# Side-chain substitutions in a minibinder against the BarA HPt domain

The site on the HPt domain of the Escherichia coli histidine kinase BarA posed a problem of mixed chemistry. Its helices presented leucine, methionine and aromatic side chains alongside lysines and carboxylates, so a binder had to cover a nonpolar surface while accommodating nearby charges. All structures and binding effects were computed rather than measured.

Target sequence: KTDLARDMLQMLLDFLPEVRNKVEEQLVGENPEGLVDLIHKLHGSCGYSGVPRMKNLCQLIEQQLRSGTKEEDLEPELLELLDEMDNVAREASKILG

Starting binder, 64 residues: SLAGFAAIIVAAMLQEAEEEGVPLDTEEQGEAAVRRMVSKRFSPERTEEIMEVLRPFIEYLFNN

Modelled complex:
């Protein structure tokens, strides 16, 4: 393990809850433009990362939102995304242990 | 994975910068915003080490 890897994991733990909360807030507030933009950033980032479940969820959600599907009809997929964010945070916390 | 963590960090930082009203029209602006946020937490030397890891993800987002 390197000090760089630990610093990256700590930054992840600092910022991931903010992203998670933003997804949740935009779902509740019915702000589809803000949600699409946030999902796009996550989708593009996940494409390089080897987090295939998060990537596939972001891809599906982004495609559906851009096609006009309402946030409420994507609630199961968005809840899965929130759950996957929780899983990533748990993985990071275990590594920092 | 570490690469996945880097990607999420970039997405989060760019989202925060966008919400603060920072102009993010170019890759250079995106890199500057991310560097500013990293530099608040780390020394200049560590900041550059972190930016080397994050830069490919910033480039991806502004070119795709």

The binder's first helix made most of the contacts, supported by helices 2 and 3 and the loop between them. Each candidate was built from and compared with the incumbent, the best design up to that point. Substitutions always refer to the binder.

## Ile9Leu/Ala12Leu

In predicted binding, the Ile9Leu/Ala12Leu candidate far outperformed the starting design and became the incumbent. On helix 1, binder Leu9 kept isoleucine's contacts with target Met8, Met11 and Leu12 and added Phe15. Binder Ala12 had touched only target Phe15, whereas leucine also reached Leu16 and Val19. Fuller coverage of this nonpolar patch probably helped, although neither substitution was tested alone.

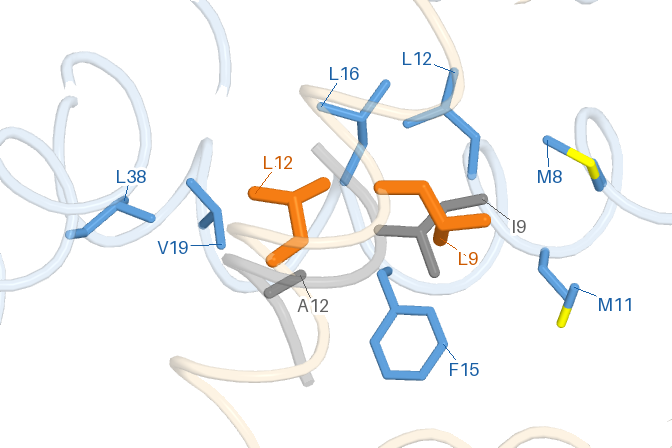
Ile9Leu/Ala12Leu near target Met8, Phe15 and Val19, with old side chains gray, new ones orange and target residues blue. Here and below, any dashes link polar atoms that lie close in one sampled model; some don't hold up in repeat predictions, and the text doesn't count them.

## Ala6Arg/Val53Met

Modelled binding after Ala6Arg/Val53Met was about unchanged, and the incumbent stayed. Arginine on helix 1 packed against target Met8, which alanine had only grazed, and methionine on helix 3 added target Leu4. Binder Leu2 meanwhile exchanged target Ala5 and Met8 for Leu9, suggesting that packing had mostly been redistributed.

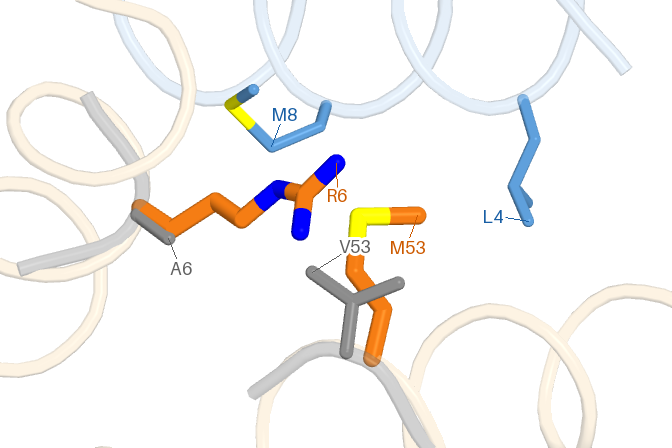
Ala6Arg/Val53Met beside target Leu4 and Met8.

## Ala3Asp/Leu12Ile

Ala3Asp/Leu12Ile kept predicted affinity near the incumbent's baseline and was not adopted. Binder position 3 still only brushed target Ser49. Isoleucine at 12 held target Phe15 and Val19 but lost Leu16, which suggested that the Leu16 contact was dispensable.

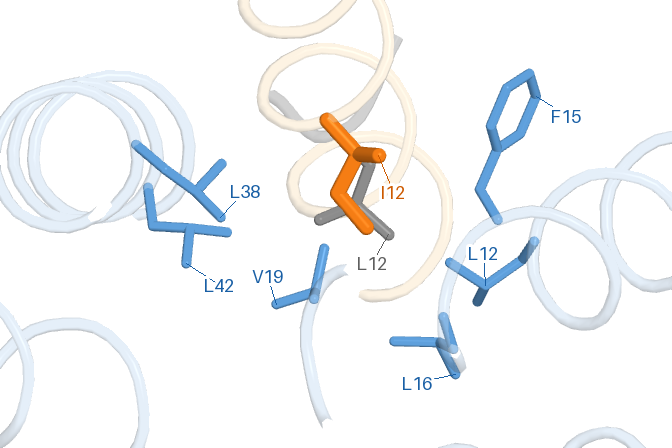
Leu12Ile among target Phe15, Leu16 and Val19.

## Ala3Asn/Arg36Lys

The Ala3Asn/Arg36Lys candidate's computed binding paralleled that of the incumbent, which was retained. Asparagine, like alanine, scarcely reached target Ser49, and neither basic residue at position 36 on helix 2 engaged the target consistently. Both positions appeared peripheral.

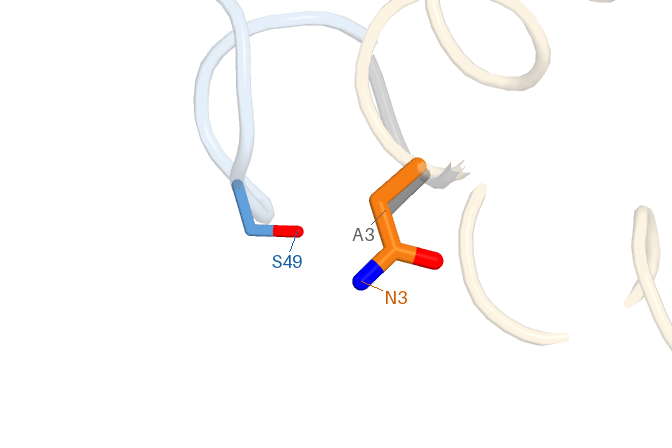
Ala3Asn beside target Ser49.

## Leu2Arg/Ala6Tyr/Ile8Trp/Leu14Tyr

Predicted binding after Leu2Arg/Ala6Tyr/Ile8Trp/Leu14Tyr was sharply reduced, and the candidate was dropped. It could not be placed reliably, so its contacts were unknown. In the incumbent, these helix 1 positions had met target Ala5, Met8, Leu12, Lys41 and Val88. Tryptophan may have overfilled isoleucine's space against target Leu12 and Val88, but the other substitutions could also have contributed.

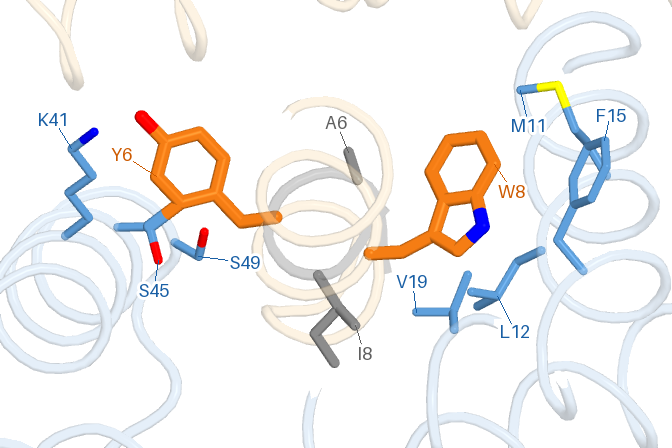
Ile8Trp and Ala6Tyr near target Leu12, Phe15 and Ser45, with the old binder laid onto the new pose.

## Ala3Asp/Leu12Asn/Glu16Tyr/Leu54Phe

Relative to the incumbent, Ala3Asp/Leu12Asn/Glu16Tyr/Leu54Phe greatly lowered expected affinity and was rejected. No trustworthy bound arrangement emerged. Polar asparagine plausibly suited target Phe15, Leu16 and Val19 poorly, since burying an amide costs hydrogen bonds to water. The new rings, replacing side chains that had rested on target Phe15 and Met8, may have added crowding.

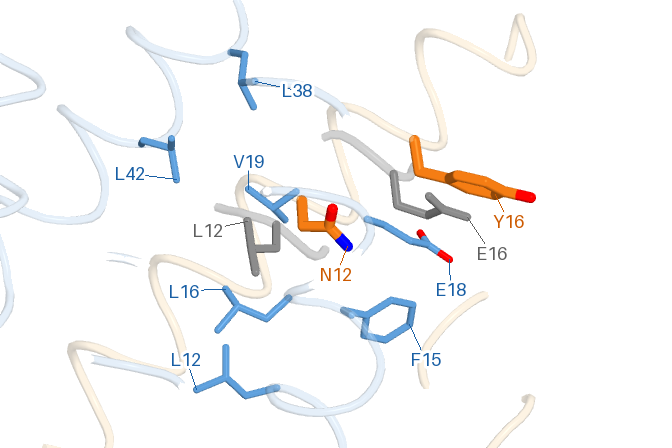
Leu12Asn and Glu16Tyr near target Phe15, Glu18 and Val19.

## Leu9Val/Leu14Asp/Val38Ile/Phe42Val

The Leu9Val/Leu14Asp/Val38Ile/Phe42Val candidate far underperformed the incumbent in predicted binding and was discarded. Its placement was uncertain, leaving only the old contacts as a guide. Binder positions 9, 38 and 42 had all touched target Met11, so reshaping them together may have disrupted a shared cluster. Aspartate also replaced a leucine that had lain against target Lys41.

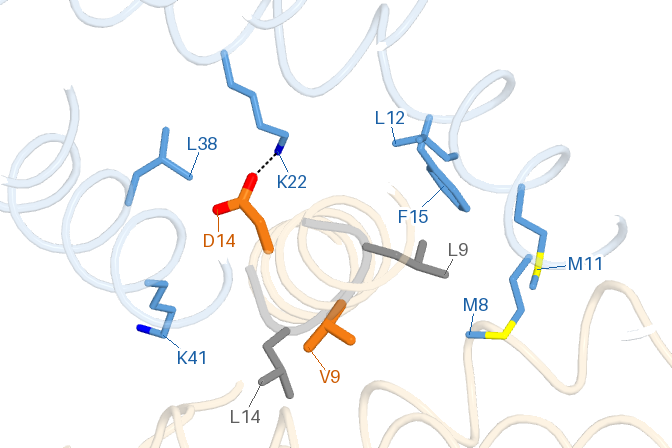
Leu9Val and Leu14Asp near target Met11, Phe15 and Lys41.

## Ala3Glu/Leu54Phe

Computed binding after Ala3Glu/Leu54Phe fell steeply, so the incumbent stood. Glutamate remained at the fringe by target Ser49. Phenylalanine on helix 3 kept target Met8 and added Met11, while binder Val38 lost its hold on that methionine. Because position 3 had tolerated aspartate and asparagine, crowding by the ring seemed the likelier cause, though it was not isolated.

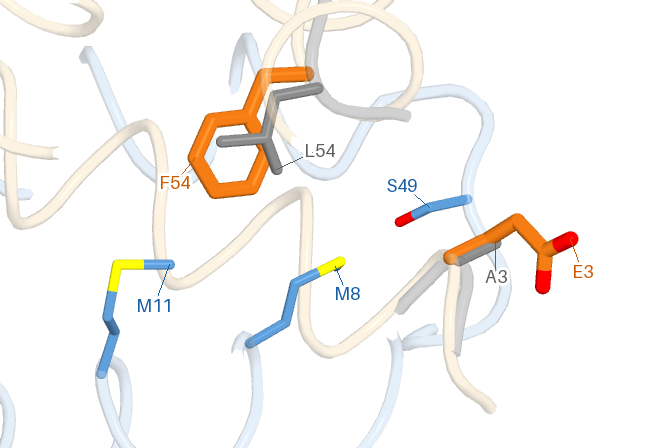
Ala3Glu/Leu54Phe with target Met8, Met11 and Ser49.

## Arg36Glu/Phe42Arg

Arg36Glu/Phe42Arg left modelled affinity around baseline and was not carried forward. Binder position 36 still had no steady partner. In the loop, arginine formed a salt bridge with target Asp7 but gave up phenylalanine's packing against Met11, and binder Arg41 lost its bridge to target Asp14. These changes may have offset one another.

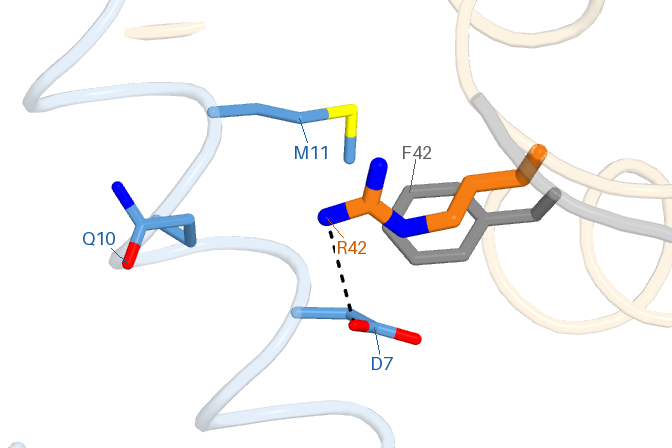
Phe42Arg beside target Asp7, Gln10 and Met11.

## Leu9Tyr/Glu16His/Glu18Tyr/Phe42Gly

The Leu9Tyr/Glu16His/Glu18Tyr/Phe42Gly candidate's predicted binding fell far short of the incumbent's, and it was set aside without a dependable pose. Tyrosine may have been too bulky for binder Leu9's place among target Met8, Met11, Leu12 and Phe15. The set also removed the carboxylate paired with target Lys41 and the loop's ring against Met11, so no single cause could be assigned.

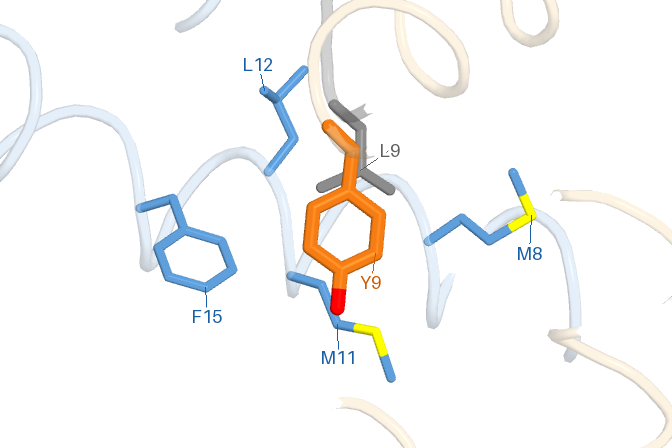
Leu9Tyr among target Met8, Met11, Leu12 and Phe15.

## Phe5Ile/Phe57Ala

Expected binding after Phe5Ile/Phe57Ala improved, making this candidate the incumbent. Isoleucine on helix 1 kept target Leu9 and Leu12 and gained Met8, while relinquishing Val88, Glu91, Ala92 and Ile95. Alanine on helix 3 kept target Tyr48 but lost Ser49. Smaller side chains may have let the helices settle more comfortably, but the contacts alone did not explain the gain.

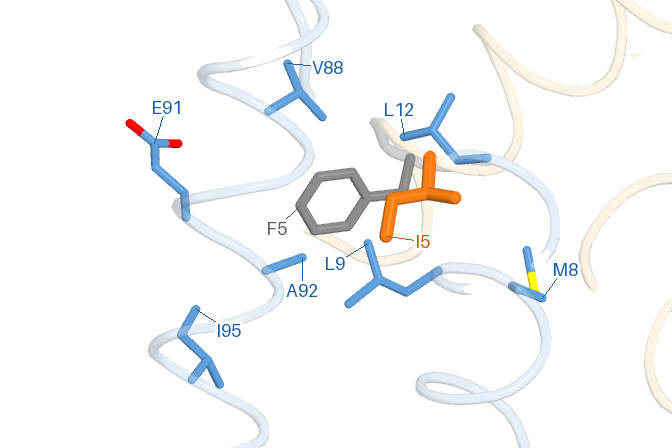
Phe5Ile near target Met8, Leu9, Leu12 and Val88.

## Ala7Tyr/Tyr60Leu

Against the new incumbent, Ala7Tyr/Tyr60Leu lowered predicted affinity severely and was rejected. Tyrosine at 7 preserved the backbone hydrogen bond to target Ser45 but traded Cys46 for Tyr48 and Ser49. Leucine at 60 kept target Tyr48 and lost Gly47. Binder Ile5 also lost target Leu9 and Leu12, suggesting that the new ring had shifted helix 1.

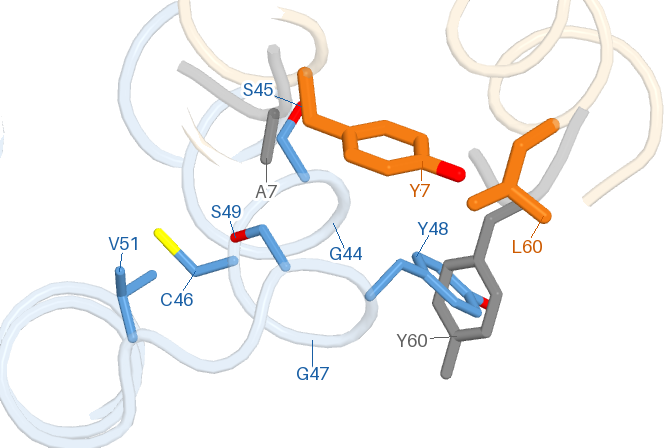
Ala7Tyr/Tyr60Leu near target Ser45, Cys46 and Tyr48.

## Gly4Ala/Leu24Val/Tyr60Ser/Leu61Val

The Gly4Ala/Leu24Val/Tyr60Ser/Leu61Val candidate roughly matched the incumbent in modelled binding and was not kept. Alanine reached target Val88, while binder loop position 24 stayed disengaged. Serine replaced tyrosine's packing with hydrogen bonds to the backbone of target Gly44 and Gly47, and valine at 61 retained target Ser45. Losses elsewhere, including binder Leu12 against target Leu38, perhaps cancelled any benefit.

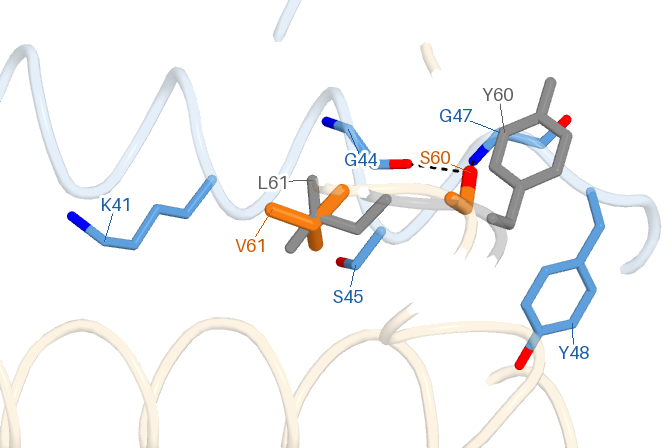
Tyr60Ser and Leu61Val near target Gly44, Ser45 and Gly47.

## Met13Leu/Tyr60Ser/Leu61Val/Phe62Tyr

Predicted binding after Met13Leu/Tyr60Ser/Leu61Val/Phe62Tyr improved, and all four substitutions entered the incumbent. Leucine on helix 1 kept target Phe15 but released Met11. Serine hydrogen-bonded to the backbone of target Gly44, valine touched Ser45, and binder Ile8 gained target Met54 and Met85. Binder Tyr62 made no lasting contact. Since Tyr60Ser/Leu61Val had also appeared in the preceding neutral candidate, the accompanying substitutions apparently mattered.

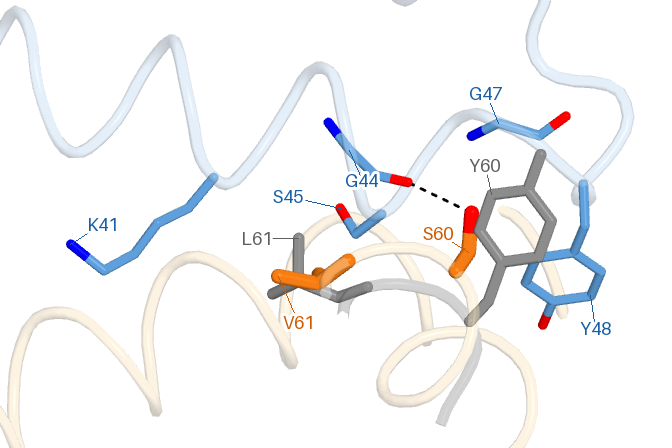
Tyr60Ser and Leu61Val beside target Gly44, Ser45 and Tyr48.

## Ile5Phe/Leu12Ala/Arg41Thr/Ala57Met

With the incumbent as baseline, Ile5Phe/Leu12Ala/Arg41Thr/Ala57Met lowered computed affinity and was dropped. Phenylalanine regained its broad reach, but alanine at 12 lost target Val19 and Leu38. Threonine on helix 2 abandoned target Met11 and Phe15, and methionine met target Ser45 instead of Tyr48. Thinner packing around target Phe15 was a plausible cause.

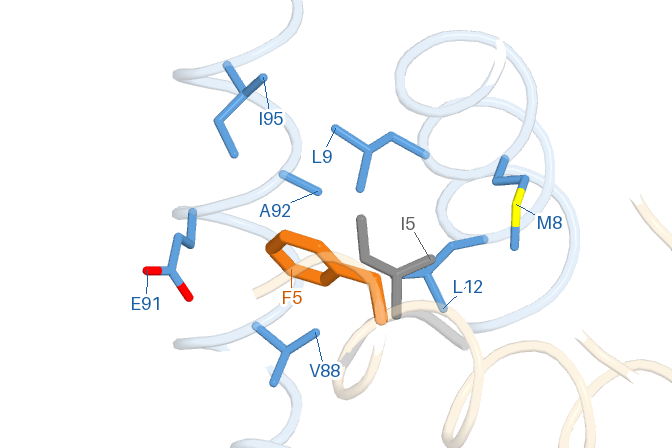
Ile5Phe near target Leu9, Val88 and Ile95.

## What the target wants from a binder

The best design combined Phe5Ile/Ile9Leu/Ala12Leu/Met13Leu/Phe57Ala/Tyr60Ser/Leu61Val/Phe62Tyr. It ranked far above the start in predicted binding, with a confidently modelled interface.

Final sequence: SLAGIAAILVALLLQEAEEEGVPLDTEEQGEAAVRRMVSKRFSPERTEEIMEVLRPAIESVYNN

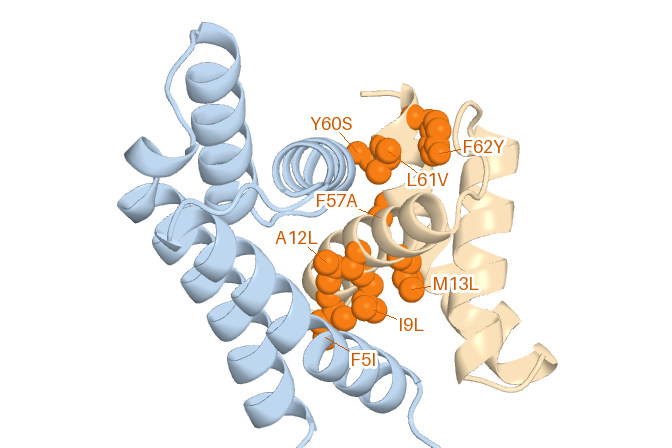
The final complex, with the target pale blue, the binder pale orange and side chains that differ from the start as orange spheres.

The predictions favored an aliphatic face on helix 1: isoleucines at binder positions 5 and 8, leucine at 9, and leucine or isoleucine at 12, together covering target Met8, Met11, Leu12, Phe15 and Val19. Around this core, binder Glu18, Glu19 and Arg46 paired with target Lys41, Lys22 and Asp7, respectively, although those bridges were never tested separately. Small residues at binder positions 7, 57, 60 and 61 suited the target stretch from Gly44 to Tyr48, while binder positions 3 and 36 accepted some polar replacements.

The predictions disfavored candidates with aromatic rings at binder positions 7, 8, 9 or 54, valine at 9, or alanine or asparagine at 12. Each of these came with other substitutions, so the individual preferences remained inferences.